Target, the antirestriction protein ArdR from Bacteria: MDKIIKLNKLIKIAERWRKVNKEYEAGVVLIWGSKAYGWKDQLRDPHQERPGAIAVDAAGQVFEAQGGDDYNGAKCWIRMKDSGVVN
Starting binder, a minibinder of 91 residues: SLEELRERLVEAGVPEDVADAVVEARERVPDVEIIRAILGGPPPQDRDKQDELLSGYSEEQKKAVYRMLRRGLDYYEEILAAVDEEYLANQ

Predicted complex (target, then binder):
Amino acid sequence: MDKIIKLNKLIKIAERWRKVNKEYEAGVVLIWGSKAYGWKDQLRDPHQERPGAIAVDAAGQVFEAQGGDDYNGAKCWIRMKDSGVVN
Amino acid sequence: SLEELRERLVEAGVPEDVADAVVEARERVPDVEIIRAILGGPPPQDRDKQDELLSGYSEEQKKAVYRMLRRGLDYYEEILAAVDEEYLANQ
Repeated sequence: MDKIIKLNKLIKIAERWRKVNKEYEAGVVLIWGSKAYGWKDQLRDPHQERPGAIAVDAAGQVFEAQGGDDYNGAKCWIRMKDSGVVN
Repeated sequence: SLEELRERLVEAGVPEDVADAVVEARERVPDVEIIRAILGGPPPQDRDKQDELLSGYSEEQKKAVYRMLRRGLDYYEEILAAVDEEYLANQ
């Protein structure tokens, strides 16, 4: 429930950002909280970002920077998936 | 001065630890125009452009800059405004 809503919100944030920044058609949109703050040409260099930062690619796939800390940066990008549990 | 930059950041509501990270980046990278370019521009943060701007700098300098960006993530507009004022004051 909440994960599906969160993922859809993130995808829409990235879509809105791309709509006003049309020269950035590929790559990933970087999001913190509910605000797009940057862009990269591809999913890379997690150490540049805070743990918890979000990257959304042009296909709508959502990734989270995980590991590390704010001082050193994140250690990896992990794809966010809806668990899909039916109960 | 860097003390004035720190004071300006704190006055604008930037937490002291974030202001310290900004001051350290400015100490490590004296070229204020490079810091302004890294902080600014539409969209706000083009990581490819930032990597290019920093390509000739030492690892210590790069670490300080990316630490400023990570720690200052919620305060980019305030940081850019303060660095712009520093630049103009030094003309």

The site on the target is a mixed surface. Strand residues L30, W32, Y37, G38, W39 and K40 offer aromatic rings and exposed backbone. The surrounding loops and a short helical stretch add charge, both acidic (D41, D45, E49, D70) and basic (R44, R50), along with Y24, H47, Q48 and Y71. The starting binder covers this surface with its helices 4 and 5 and the loops beside them. Binding effects described here, like the structures themselves, are computed predictions and are not experimental findings. Each trial is compared with the parent, meaning the best design so far.

Trial 1 combines three mutations, D51Y in helix 4 and R67V and R70Q in helix 5. There is reason to expect that the trio makes binding to the target much weaker, so the parent stays. In the parent, binder D51 forms a salt bridge with target R44 and hydrogen-bonds to Q48. The side chain of binder R67 bonds to the backbone of Y71, and that of R70 to the backbone of H47, D70 and Y71. The new side chains cannot be placed with confidence, so their contacts are unknown. The likely cost is the loss of charged groups from a charged surface, though the three changes cannot be separated.

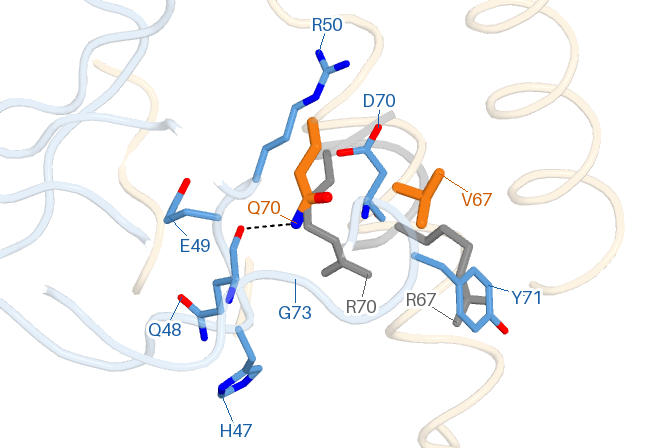
Close-up of R70Q and R67V, with the old side chains gray, the new ones orange and target residues H47, Q48, E49, R50, D70, Y71 and G73 blue. These views use one predicted model apiece and draw its polar contacts as dashes; the text follows the consensus of the predictions, so the two can differ.

Trial 2 brings Y66V in helix 5 with Y76F and E77I in helix 6. Within the binder, this triple change is predicted to decrease affinity for the target by a large margin, and the parent is kept. Binder Y66 lies against target Q48, Y76 only grazes Y37, and E77 forms a salt bridge with K35. The modelled positions of the replacements are too uncertain to read. Isoleucine cannot carry the charge that pairs with K35, which may contribute, but the share of each mutation is unknown.

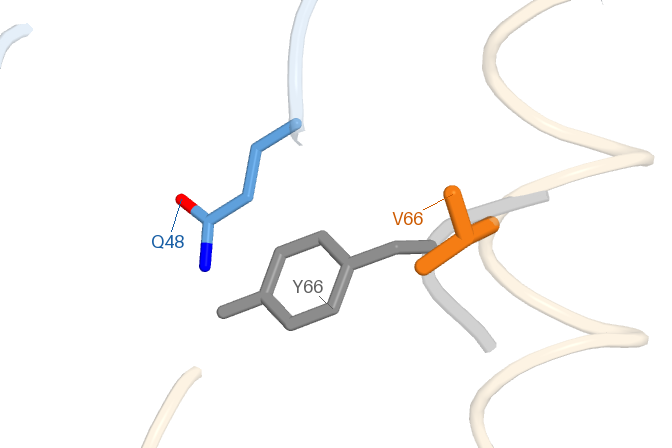
Close-up of Y66V beside target residue Q48.

Trial 3 is a single mutation, L73D, in the loop after helix 5. By the model's reckoning, the L73D variant is a weaker binder than the parent, which therefore stands. Binder L73 nestles against target W32, Y37 and R50, whereas D73 touches only W32. Two neighboring contacts also vanish: the bond from the R67 side chain to the backbone of Y71, and the one from the backbone of R70 to R50. A charged side chain is probably a poor replacement for a greasy one beside two aromatic rings.

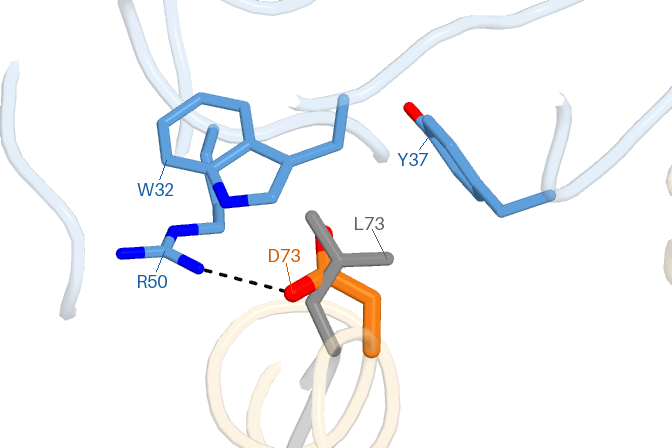
Close-up of L73D with target residues W32, Y37 and R50.

Trial 4 pairs R70N in helix 5 with L73G in the loop that follows. Predicted affinity class for the pair: compromised, with no change of parent. Binder N70 bonds to the backbone of target Q48 and touches R50, far less than the arginine reaches, and G73 makes no lasting contact. Elsewhere, binder D48 loses its bond to the backbone of D41, D74 loses both W32 and R50, and R71 comes near the like-charged R50. Both replacements are smaller, which probably leaves the surface less well covered; the trial does not show which matters more.

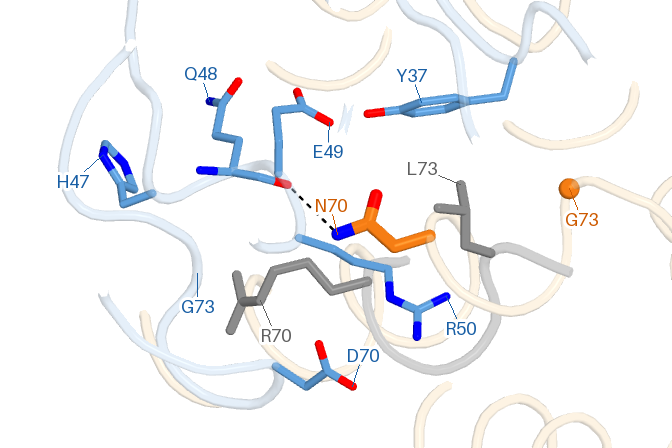
Close-up of R70N and L73G with target residues Y37, H47, Q48, E49, R50, D70 and G73.

Trial 5 joins Q45W, in the loop before helix 4, to R47T at the start of that helix. The pair may render the binder, relative to the parent, about equally potent at binding the target, by prediction, and it is not carried forward. Residue 45 of the binder keeps its backbone pairing with target Y37 and W39 but no longer packs against Y37. T47 gives up the salt bridge with E49, yet it keeps its backbone pairing with W39 and adds a side-chain bond to that residue's backbone. Binder P43 and P44 now rest on Y37, while R70 loses N72. Gains and losses plausibly offset each other.

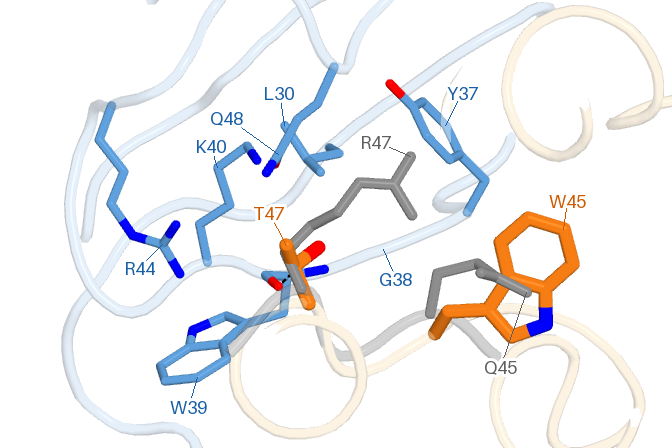
Close-up of R47T and Q45W with target residues L30, Y37, G38, W39, K40, R44 and Q48.

Trial 6 makes three mutations, Q45V in the loop, D51Y in helix 4 and R70D in helix 5. The triple variant's predicted grip on the target is far looser than before, and the parent remains. None of the new side chains has a dependable modelled position. In the parent, binder R70 lies near target E49 and bonds to the backbone of D70, so an aspartate there would bring negative charge toward negative charge. That is a plausible reason, but D51Y also removes the partner of R44, and the trial cannot divide the blame.

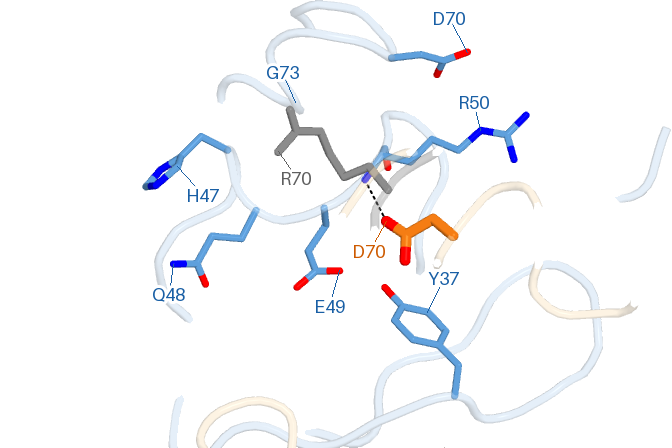
Close-up of R70D with target residues Y37, H47, Q48, E49, R50, D70 and G73.

Trial 7 couples R47P in helix 4 with R70W in helix 5. There is reason to expect that the pair makes binding to the target weaker, and the parent holds its place. Binder P47 still touches target K40 but loses both its backbone pairing with W39 and its salt bridge with E49. Q45 loses its contacts with Y37 and W39 as well. W70 covers Q48, E49, R50 and G73 without any of the arginine's hydrogen bonds. New contacts from P44 to G38 and W39, and from K63 to N72, do not appear to compensate. Proline suits backbone pairing poorly, a likely part of the loss.

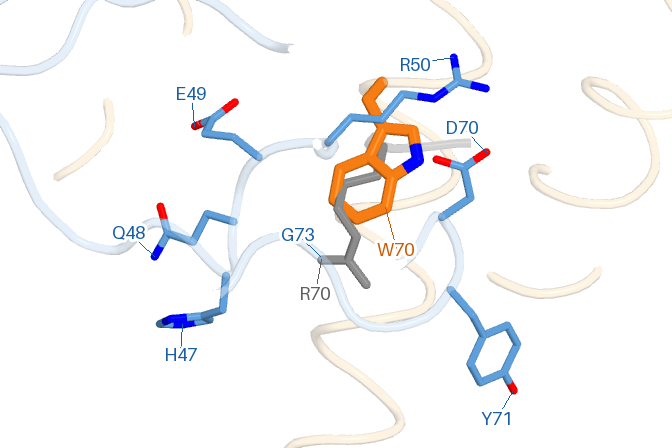
Close-up of R70W with target residues H47, Q48, E49, R50, D70, Y71 and G73.

Trial 8 tests R70E alone, in helix 5. Within the binder, the R70E change is predicted to decrease affinity for the target greatly, so the parent is unchanged. The arginine's side chain bonds to the backbone of target H47, D70 and Y71 and packs along Q48, E49, R50, N72 and G73, while its own backbone bonds to R50. The glutamate has no reliable modelled pose. With only one mutation present, the predicted loss belongs to this position, and the likely reason is reversed charge close to target E49 and D70.

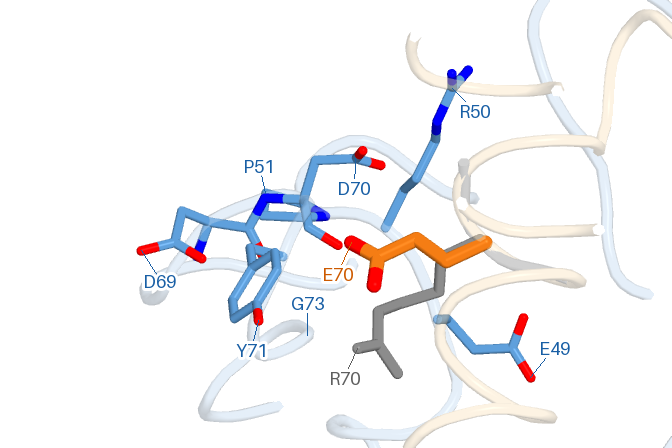
Close-up of R70E, the variant laid onto the earlier design's pose, with target residues E49, R50, P51, D69, D70, Y71 and G73.

Trial 9 sets Q45H in the loop beside D48N in helix 4. By the model's reckoning, the double variant is a stronger binder than the parent, and it becomes the new parent. Binder H45 keeps the backbone pairing with target Y37 and W39. The old D48 has a salt bridge with R44 but sits near the like-charged D41; N48 hydrogen-bonds to both residues and keeps its bond to the backbone of D41. Binder D74 loses its bond to W32. Relief of the repulsion at D41 may explain the gain, although Q45H is not tested apart.

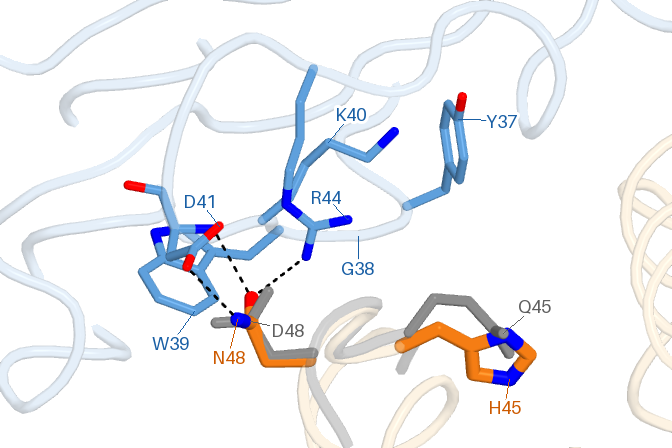
Close-up of D48N and Q45H with target residues Y37, G38, W39, K40, D41 and R44.

Trial 10 changes one residue, E86D, in helix 6. Predicted affinity class for E86D: improved, and the mutation is carried forward into the new parent. Neither the glutamate nor the aspartate makes a lasting contact with the target, and both are acidic, so the charge is the same. The contacts do not explain this result.

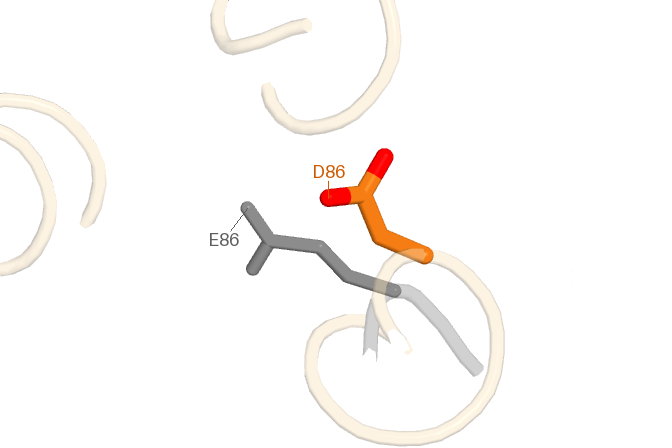
Close-up of E86D, with no target residue near enough to be drawn.

Trial 11 groups N48S and K49M in helix 4 with R67I in helix 5. The trio may render the binder, relative to the parent, less potent at binding the target, by prediction, and none of it is kept. Binder S48 still bonds to target D41 but no longer to R44. M49 loses a faint touch on Y24. I67 rests on Y71 without the arginine's bond to its backbone. P43, H45 and R47 gain packing on Y24, Y37 and E49 respectively, while P44 retreats from A36, Y37 and G38. The lost polar contacts probably outweigh the added packing, with no mutation singled out.

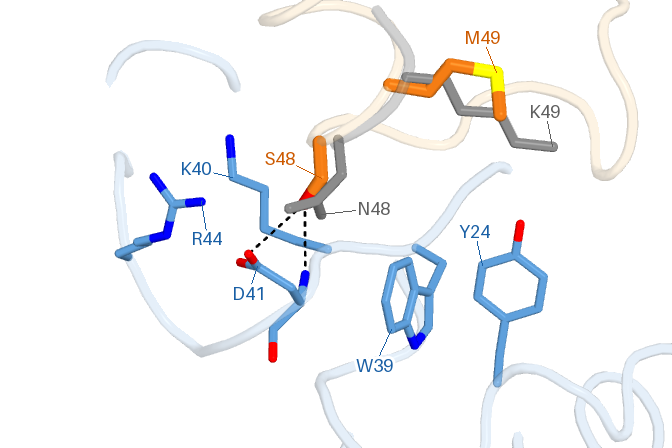
Close-up of N48S and K49M with target residues Y24, W39, K40, D41 and R44.

Trial 12 examines R47D alone, in helix 4. The R47D variant's predicted grip on the target is far looser than before, and the parent stays. Binder R47 pairs through its backbone with target W39, packs on W39 and K40, and forms a salt bridge with E49. D47 keeps the backbone pairing and finds K40 and R44 as new partners, but it loses E49 and comes near D45, which is also negative. H45 loses its backbone bond with Y37, and N48 its bond to the backbone of D41. The reversed charge probably suits E49 and D45 badly, despite the new salt bridges.

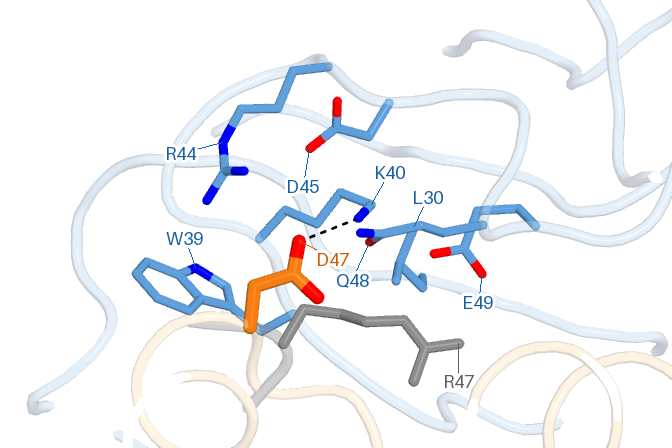
Close-up of R47D with target residues L30, W39, K40, R44, D45, Q48 and E49.

Trial 13 unites A21D in helix 2, P43K in the loop before helix 4 and Y76R in helix 6. There is reason to expect that the trio makes binding to the target stronger, and all three mutations enter the new parent. Their direct contacts are slight: binder D21 brushes target Y71, K43 brushes N21, and R76 reaches nothing. Nearby, N48 gains packing on W39 and R71 on D70, while P44 leaves G38, D46 leaves W39 and R70 leaves Q48. These small exchanges do not clearly account for the gain, nor can it be assigned to one mutation.

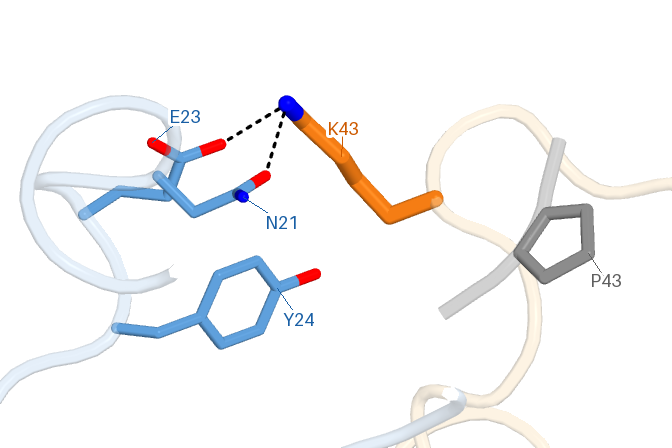
Close-up of P43K, the old binder laid onto the new pose, with target residues N21, E23 and Y24.

Trial 14 introduces R47K and D51K in helix 4 and Y66F in helix 5. Within the binder, this triple change is predicted to decrease affinity for the target sharply, and the parent is retained. Binder K47 preserves the backbone pairing with target W39 and the salt bridge with E49, and F66 still lies on Q48. K51 gains a salt bridge with D45 but loses its bond to Q48 and now faces R44 with the same charge. That repulsion is the most visible fault, though the trial does not isolate it.

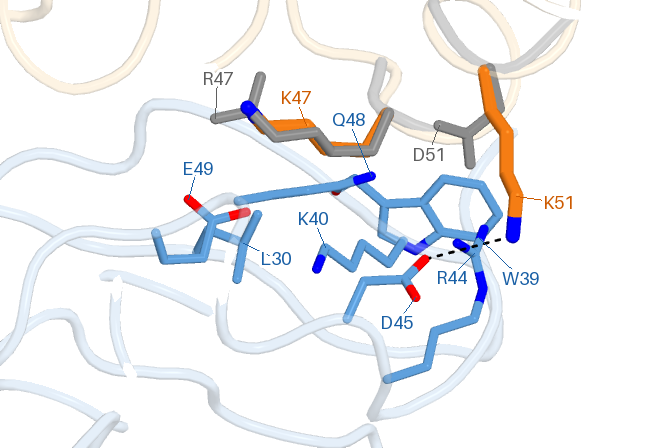
Close-up of R47K and D51K with target residues L30, W39, K40, R44, D45, Q48 and E49.

Trial 15 matches P44G in the loop with Y66W in helix 5. By the model's reckoning, the double variant is about as good a binder as the parent, and the parent is left as it is. Binder P44 merely grazes target Y37, and G44 touches nothing. W66 lies against Q48 as the tyrosine does. D46 gains W39, while R47 and R70 both gain contact with Q48; N48 loses W39. One large aromatic side chain replaces another, which may be why little changes.

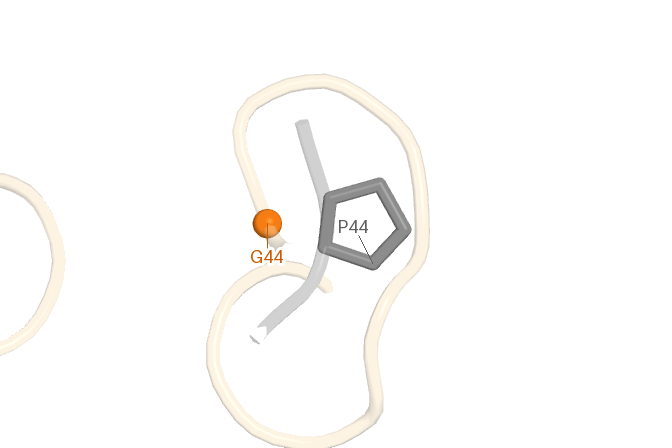
Close-up of P44G, with no target residue near enough to be drawn.

Trial 16 puts D51N in helix 4 together with D74N in the loop after helix 5. Predicted affinity class for the pair: compromised, and the parent stands. Binder N51 keeps its hydrogen bond to target Q48 but loses the salt bridge with R44, and N74 only grazes R50, where the aspartate forms a salt bridge. N48 also loses its bond to R44. Removing two negative charges that face arginines probably costs more than D51N gains by easing the closeness to D45. The two positions remain unseparated.

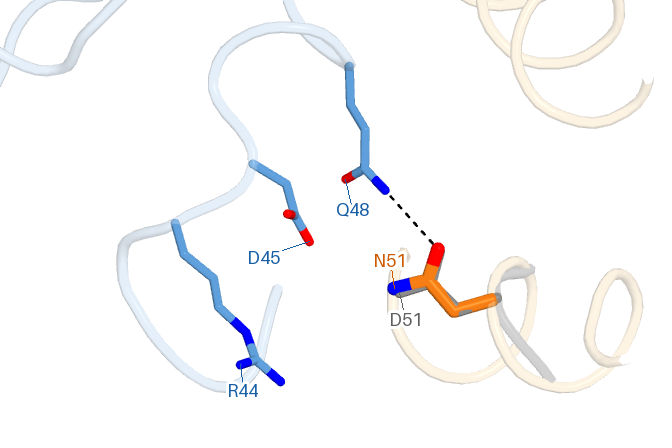
Close-up of D51N with target residues R44, D45 and Q48.

Trial 17 replaces one residue, R71F, in helix 5. R71F may render the binder, relative to the parent, far less potent at binding the target, by prediction, so it is not adopted. Binder R71 lies along target D70 and Y71; F71 turns to W32 instead. L73 then loses W32, the R67 side chain loses the backbone of Y71, and the backbone of R70 loses R50. D46 gains W39. Loss of a positive charge beside D70 is a likely cause, along with the disturbed neighbors.

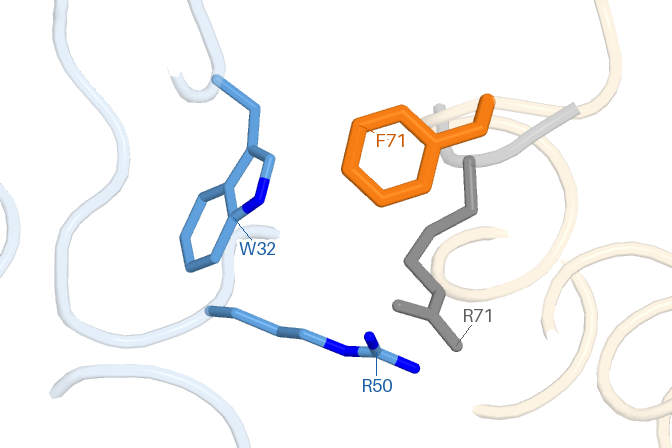
Close-up of R71F, the old binder laid onto the new pose, with target residues W32 and R50.

The best design overall is the parent left standing after trial 17. It carries A21D, P43K, Q45H, D48N, Y76R and E86D, and is predicted to bind far more strongly than the starting binder.
Final binder: SLEELRERLVEAGVPEDVADDVVEARERVPDVEIIRAILGGPKPHDRNKQDELLSGYSEEQKKAVYRMLRRGLDYREEILAAVDEDYLANQ

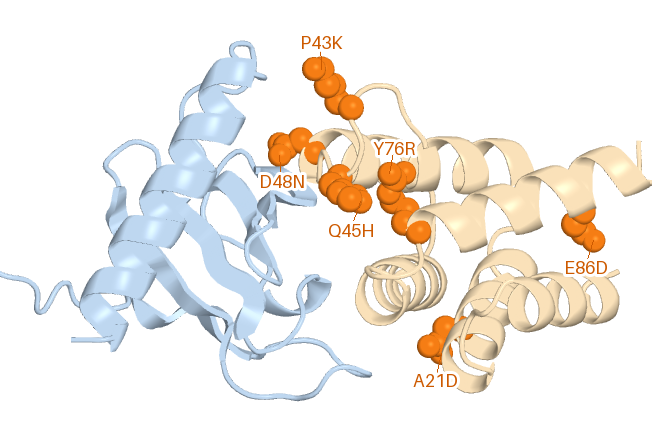
The whole final complex, target pale blue and binder pale orange, with the side chains that differ from the start shown as orange spheres.

For this target, the predictions favor a binder that answers charge with charge and keeps a greasy contact between. In helix 5, positions 70 and 71 call for arginine: R70E and R71F each bring a large predicted loss alone, and every other replacement tried at 70 also sits in a losing trial. Arginine at 67 looks useful for its bond to the backbone of target Y71, but it is tested only in company. Position 73 wants a greasy side chain against W32, Y37 and R50, and an acid there is best avoided. In helix 4, position 47 should not be acidic; threonine is tolerated alongside Q45W, so the backbone pairing with W39 may matter as much as the salt bridge with E49. Position 51 seems to need an acid facing R44, and position 74 one facing R50, although neither is tested alone. Asparagine suits position 48, near D41 and R44, at least together with H45. Position 66 appears to accept tyrosine or tryptophan against Q48. Finally, some predicted gains, E86D above all, come from residues that hardly meet the target, and the contacts give no rule for finding more of them.